User: The target is a DUF2059 domain-containing protein from Lysobacter.

Target sequence: MKALFATLVLATGLWGTPAHAGEAGAALSECLKRSATPDDRRILVQWIFSAIAIHPDLQALSAIDNAQRAKIEKDAAATFERLVAVDCTVTARQTIVAEGTEGFGNAFKTLGELAMGGVVENRDVQVGMSRLGELVDSQRMLKALISK

Starting minibinder: MTREEKIADLNKFKGELVLAKERLQEAANNPEADDAIPSVFGFTMAVINFKLLVEALEEQLAQ

All structures and binding outcomes here are predicted from models of the complex, not measured.

What do A46N and N49Y do? Both sit in the binder's helix 2, where A46 grazes target T101, F104 and G105, and N49 contacts F104.

Expert: Predicted affinity falls sharply, and the binder has no reliable placement. Both side chains grow, so crowding near target F104 is plausible. The starting design is the running best.

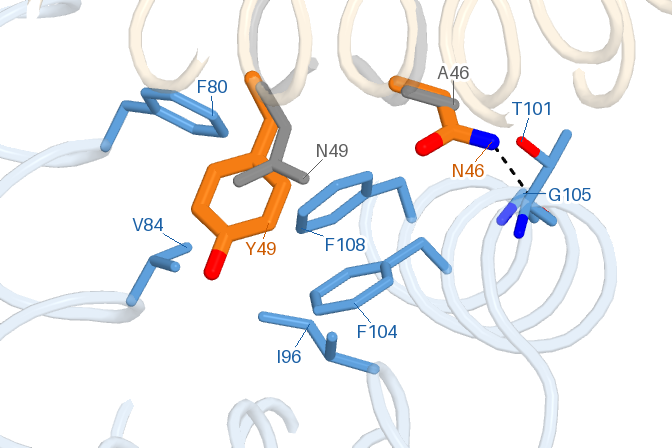
N49Y and A46N near target F80, F104 and G105, with old side chains gray, new ones orange and target residues blue. Only one of the repeated predictions is pictured each time, with dashes for its possible hydrogen bonds; the text counts only contacts that most of the models share.

User: What about A46M with L19I? L19, in helix 1, rests against target T101.

Expert: This design is predicted to bind far worse, again without a dependable pose. Both larger replacements for A46 accompany steep losses, suggesting little room there, though neither comes alone.

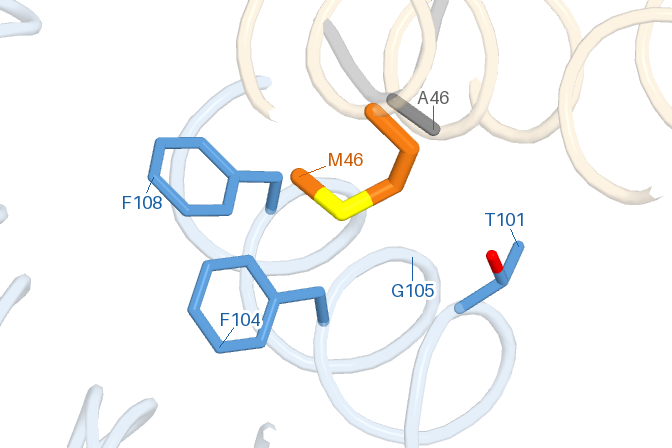
A46M beside target T101, F104, G105 and F108.

User: Next are R23K and F41N. R23 in helix 1 forms a salt bridge with target E102, while F41 in helix 2 contacts target W47, I48, F108 and G112.

Expert: The predicted effect is negative. K23 keeps the bridge and adds T101, but N41 retains only target I48. A small amide probably cannot cover this hydrophobic patch as a ring does.

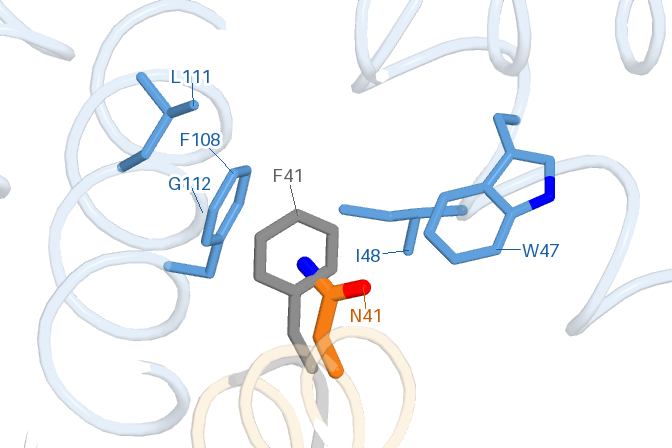
F41N with target W47, I48, F108 and G112.

User: And L19A with F43E? Both old residues touch target T101, and F43, in helix 2, also covers G105.

Expert: The pair is predicted to impair binding severely, leaving the pose uncertain. Both substitutions remove nonpolar surface, and glutamate may also put a negative charge near target E102.

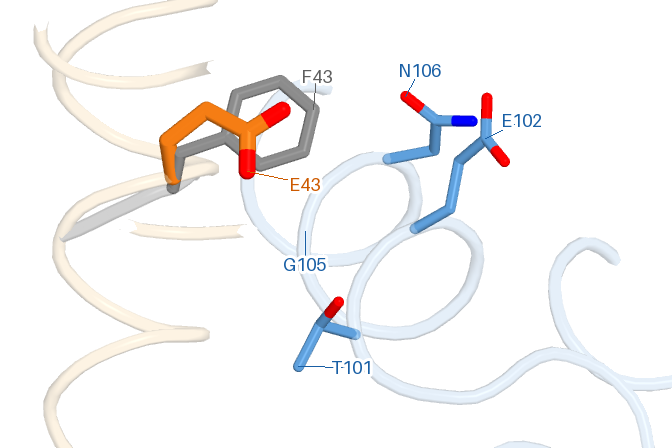
F43E near target T101, E102 and G105.

User: How do F50Q and L53A fare in helix 2? F50 lies against target I96, G100 and T101, and L53 against I96.

Expert: Predicted affinity falls. Q50 hydrogen-bonds to T101, while A53 makes no lasting contact. The new bond apparently cannot replace the hydrophobic cover over I96.

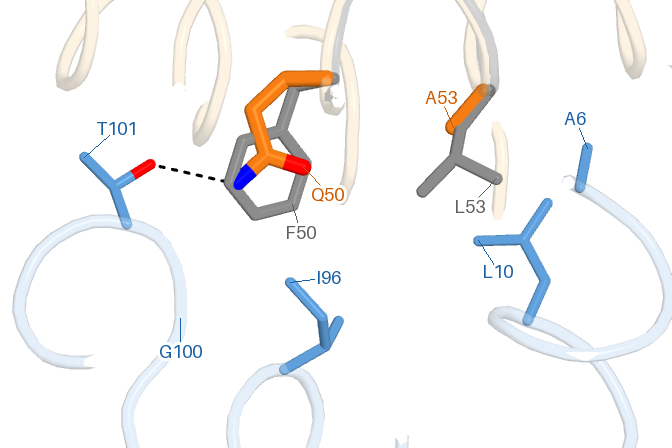
F50Q and L53A with target I96, G100 and T101.

User: Suppose R23I and F41Y replace the bridge to target E102 and the phenylalanine on the W47 patch?

Expert: Predicted binding is essentially unchanged, so the running best stays. I23 only skims T101 and E102, while Y41 meets target L44, W47, F108 and G112. The bridge may be dispensable and either ring acceptable, unless the effects cancel.

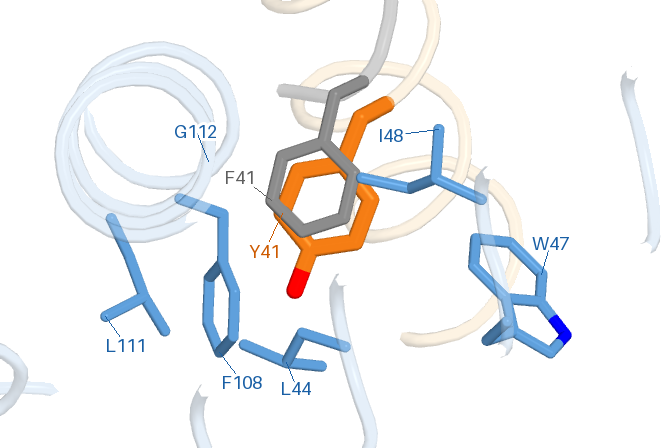
F41Y among target L44, W47, F108 and G112.

User: What about L19K and I37F? L19 touches target T101, and I37 in helix 2 has no consistent target contact.

Expert: This design is predicted to bind better and becomes the running best, carrying both substitutions forward. K19 still touches T101, while F37 reaches target I48, G112 and M116. Binder S39 also gains a hydrogen bond to target K109. The ring's added hydrophobic contact is the likely benefit, though it is not isolated.

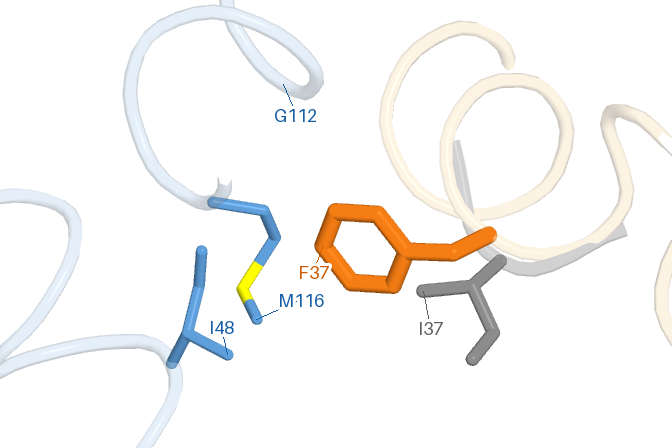
I37F with target I48, G112 and M116.

User: Now take E16D and P38Y. E16 in helix 1 touches target G100 and hydrogen-bonds to T101 in several ways. P38 in helix 2 contacts target K109 and E113.

Expert: The predicted effect is negative. D16 keeps only its backbone bond to T101. Y38 extends onto G112 and M116, which binder F37 loses, so the rings may compete for one surface.

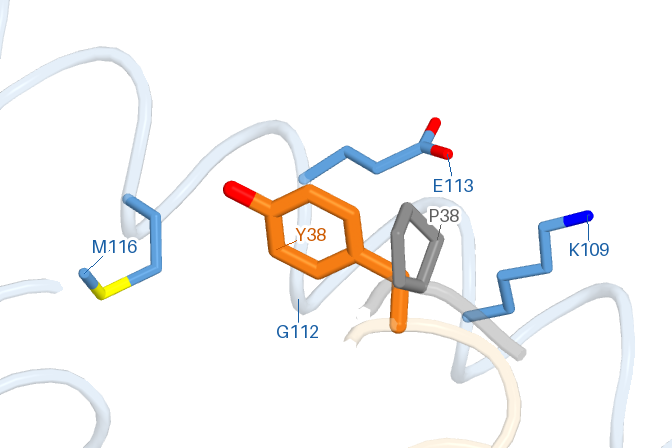
P38Y beside target K109, G112, E113 and M116.

User: What if P38Y comes with F43Y, altering the ring on target T101 and G105?

Expert: Predicted affinity falls here too. Y43 preserves those contacts, but Y38 again takes G112 and M116 from binder F37, and S39 loses its bond to target K109. The same competition could explain it.

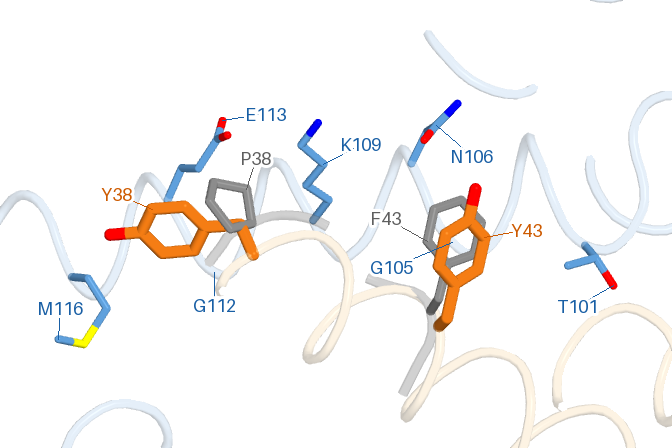
F43Y and P38Y with target T101, G105, G112 and M116.

User: And P38Y with A8K, at a helix 1 position lacking steady target contact?

Expert: It is predicted to bind worse. K8 stays clear of the target, and the shifts at F37 and S39 recur. With three different partners giving a loss, P38Y is the likely cause, despite its broader contact.

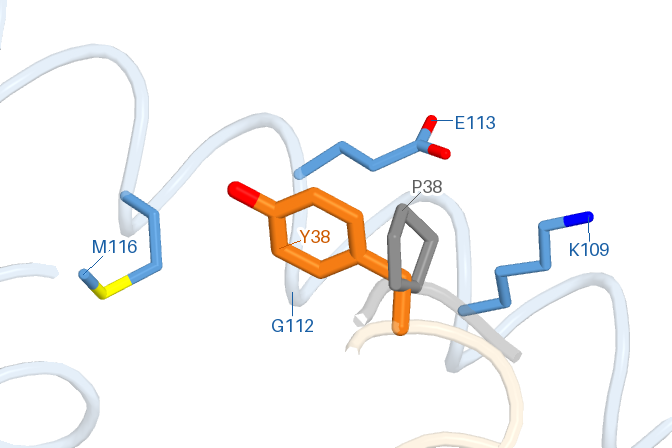
P38Y against target K109, G112, E113 and M116.

User: How about E16D with N49M? E16 engages target G100 and T101, and N49 touches only F104.

Expert: Predicted affinity rises, and both substitutions join the running best. D16 again keeps just its backbone bond, while M49 contacts target F80, I96 and F104. Binder K12 shifts its hydrogen bond from target V97's backbone to I96's. Flexible, nonpolar methionine probably fits this cluster better than asparagine or the bulky tyrosine tried earlier, although D16 may contribute.

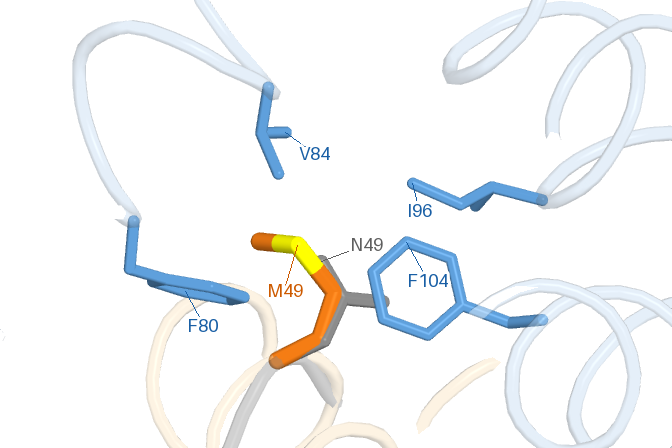
N49M among target F80, V84, I96 and F104.

User: Next come F41Y and F43L. F41 now contacts target W47, I48, L111 and G112, and F43 covers T101 and G105.

Expert: The predicted effect is strongly negative. Y41 keeps most of its patch, but L43 only brushes T101 and G105, and binder F37 loses G112 and M116. Since F41Y appeared tolerated earlier, suspicion falls on F43L: a flat ring may suit the surface that glycine leaves open.

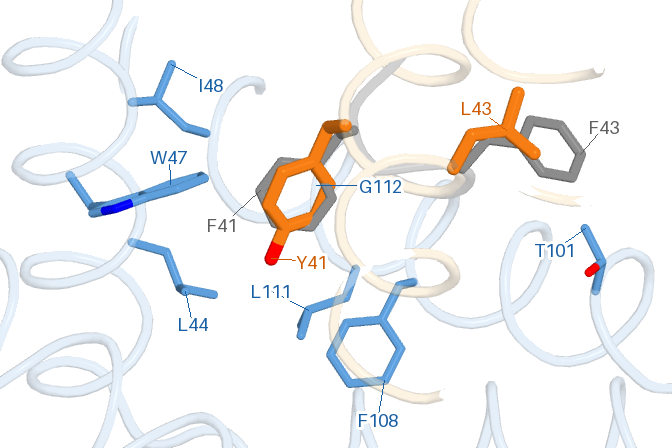
F41Y and F43L with target W47, I48, T101 and F108.

User: What do K12E and F37Y do? K12 in helix 1 bonds to target I96's backbone and touches V97, while F37 contacts target I48, G112 and M116.

Expert: They are predicted to impair binding. E12 instead forms a salt bridge with target K2, and Y37 has no stable contact. Glutamate cannot donate lysine's hydrogen bond, and the tyrosine hydroxyl may suit the nonpolar patch poorly.

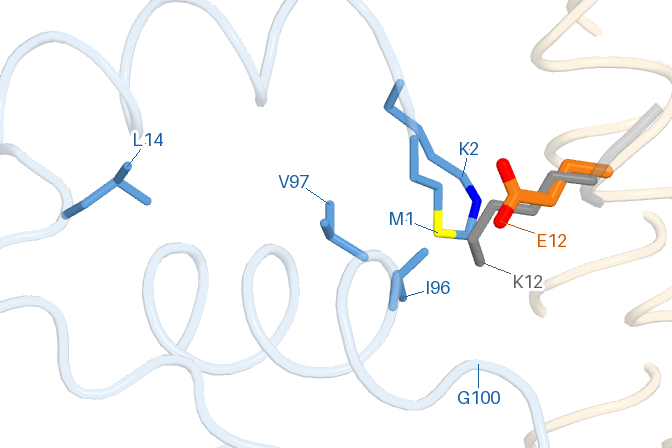
K12E near target K2, I96 and V97.

User: And F41S with G42Y? F41 covers the target's W47 patch, and its neighbor G42 lightly touches target G105, F108 and K109.

Expert: Predicted affinity drops steeply, and no trustworthy pose emerges. Serine gives up the ring, while tyrosine probably crowds a close approach between helices. Either could be responsible.

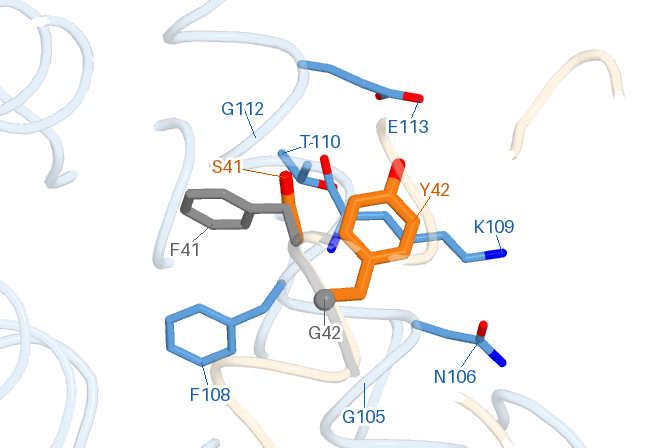
F41S and G42Y beside target G105, F108 and K109.

User: What about K12Y and D16Y, replacing residues that hydrogen-bond to target I96 and T101?

Expert: The design is predicted to bind worse. Y12 turns to target F5, and Y16 keeps the backbone bond while leaning on G100 and T101. Binder F13 and L53 both lose I96, suggesting that the added bulk disturbs neighboring packing.

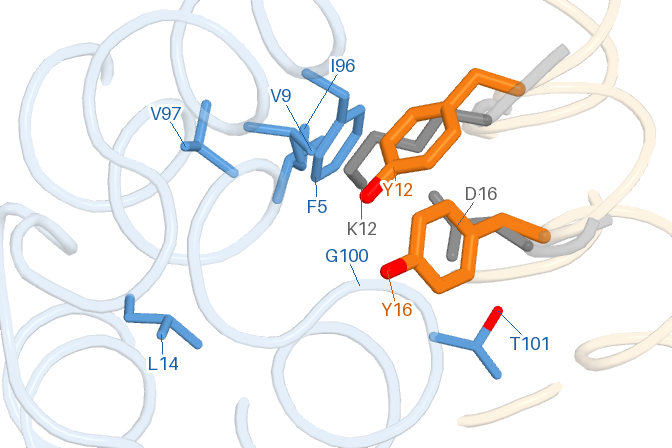
K12Y and D16Y with target F5, I96, G100 and T101.

User: How do S39A and M45N fare in helix 2? S39 hydrogen-bonds to target K109, and M45 contacts W47, F80 and F108.

Expert: The predicted effect is roughly neutral, and neither is kept. A39 merely grazes K109, and N45 retains F80 and F108. The binder's own I48 picks up target W47, perhaps compensating, and the serine's bond seems inessential.

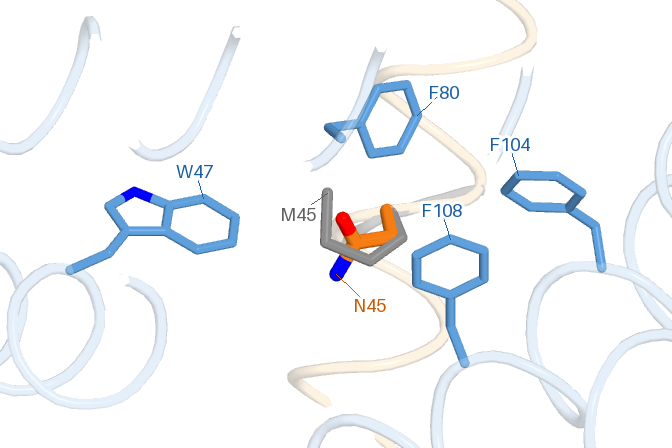
M45N with target W47, F80 and F108.

User: And D16I with F37L? D16 has its backbone bond to target T101, and F37 spans target I48, G112 and M116.

Expert: These are predicted to impair binding greatly. I16 keeps the bond and touches G100 and T101, but L37 makes no persistent contact, and binder K12 and S39 lose their hydrogen bonds. Like isoleucine and tyrosine, leucine misses the patch that phenylalanine reaches, though D16I may share the blame.

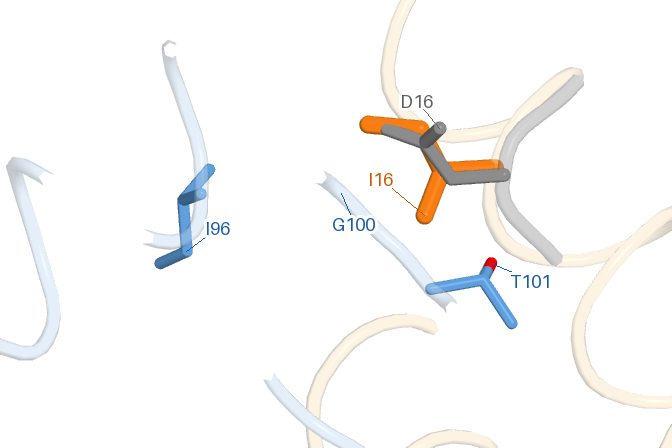
D16I near target I96, G100 and T101.

User: Which design is best overall?

Expert: The one carrying E16D, L19K, I37F and N49M. It is predicted to bind far better than the start, with a confidently modeled interface.

Its sequence: MTREEKIADLNKFKGDLVKAKERLQEAANNPEADDAFPSVFGFTMAVIMFKLLVEALEEQLAQ

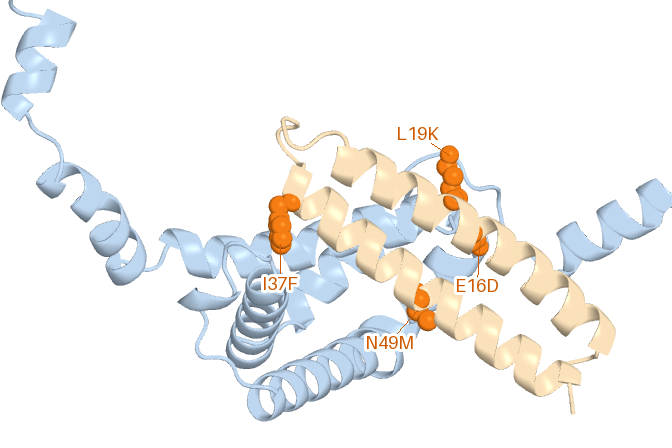
The final complex, with the target pale blue, the binder pale orange and side chains that differ from the start as orange spheres.

User: What does this target want from a binder?

Expert: The predictions favor hydrophobic coverage from helix 2, although paired substitutions leave individual credit uncertain. They favor phenylalanine at binder position 37 for target I48, G112 and M116, an aromatic ring at 41 for the W47 patch, and phenylalanine at 43 over T101 and G105. Around target F80, I96 and F104, they favor nonpolar M49, F50 and L53.

In helix 1, the preference is for lysine at 12 to reach the target backbone and an acidic residue at 16 beside T101, with lysine acceptable at 19. The polar contacts of R23 and S39, and the methionine at 45, appear more negotiable.

The predictions argue against enlarging G42 or A46, replacing the rings at 41, 43 or 50 with smaller or polar side chains, and putting tyrosine at 38, where extra contact comes at F37's expense.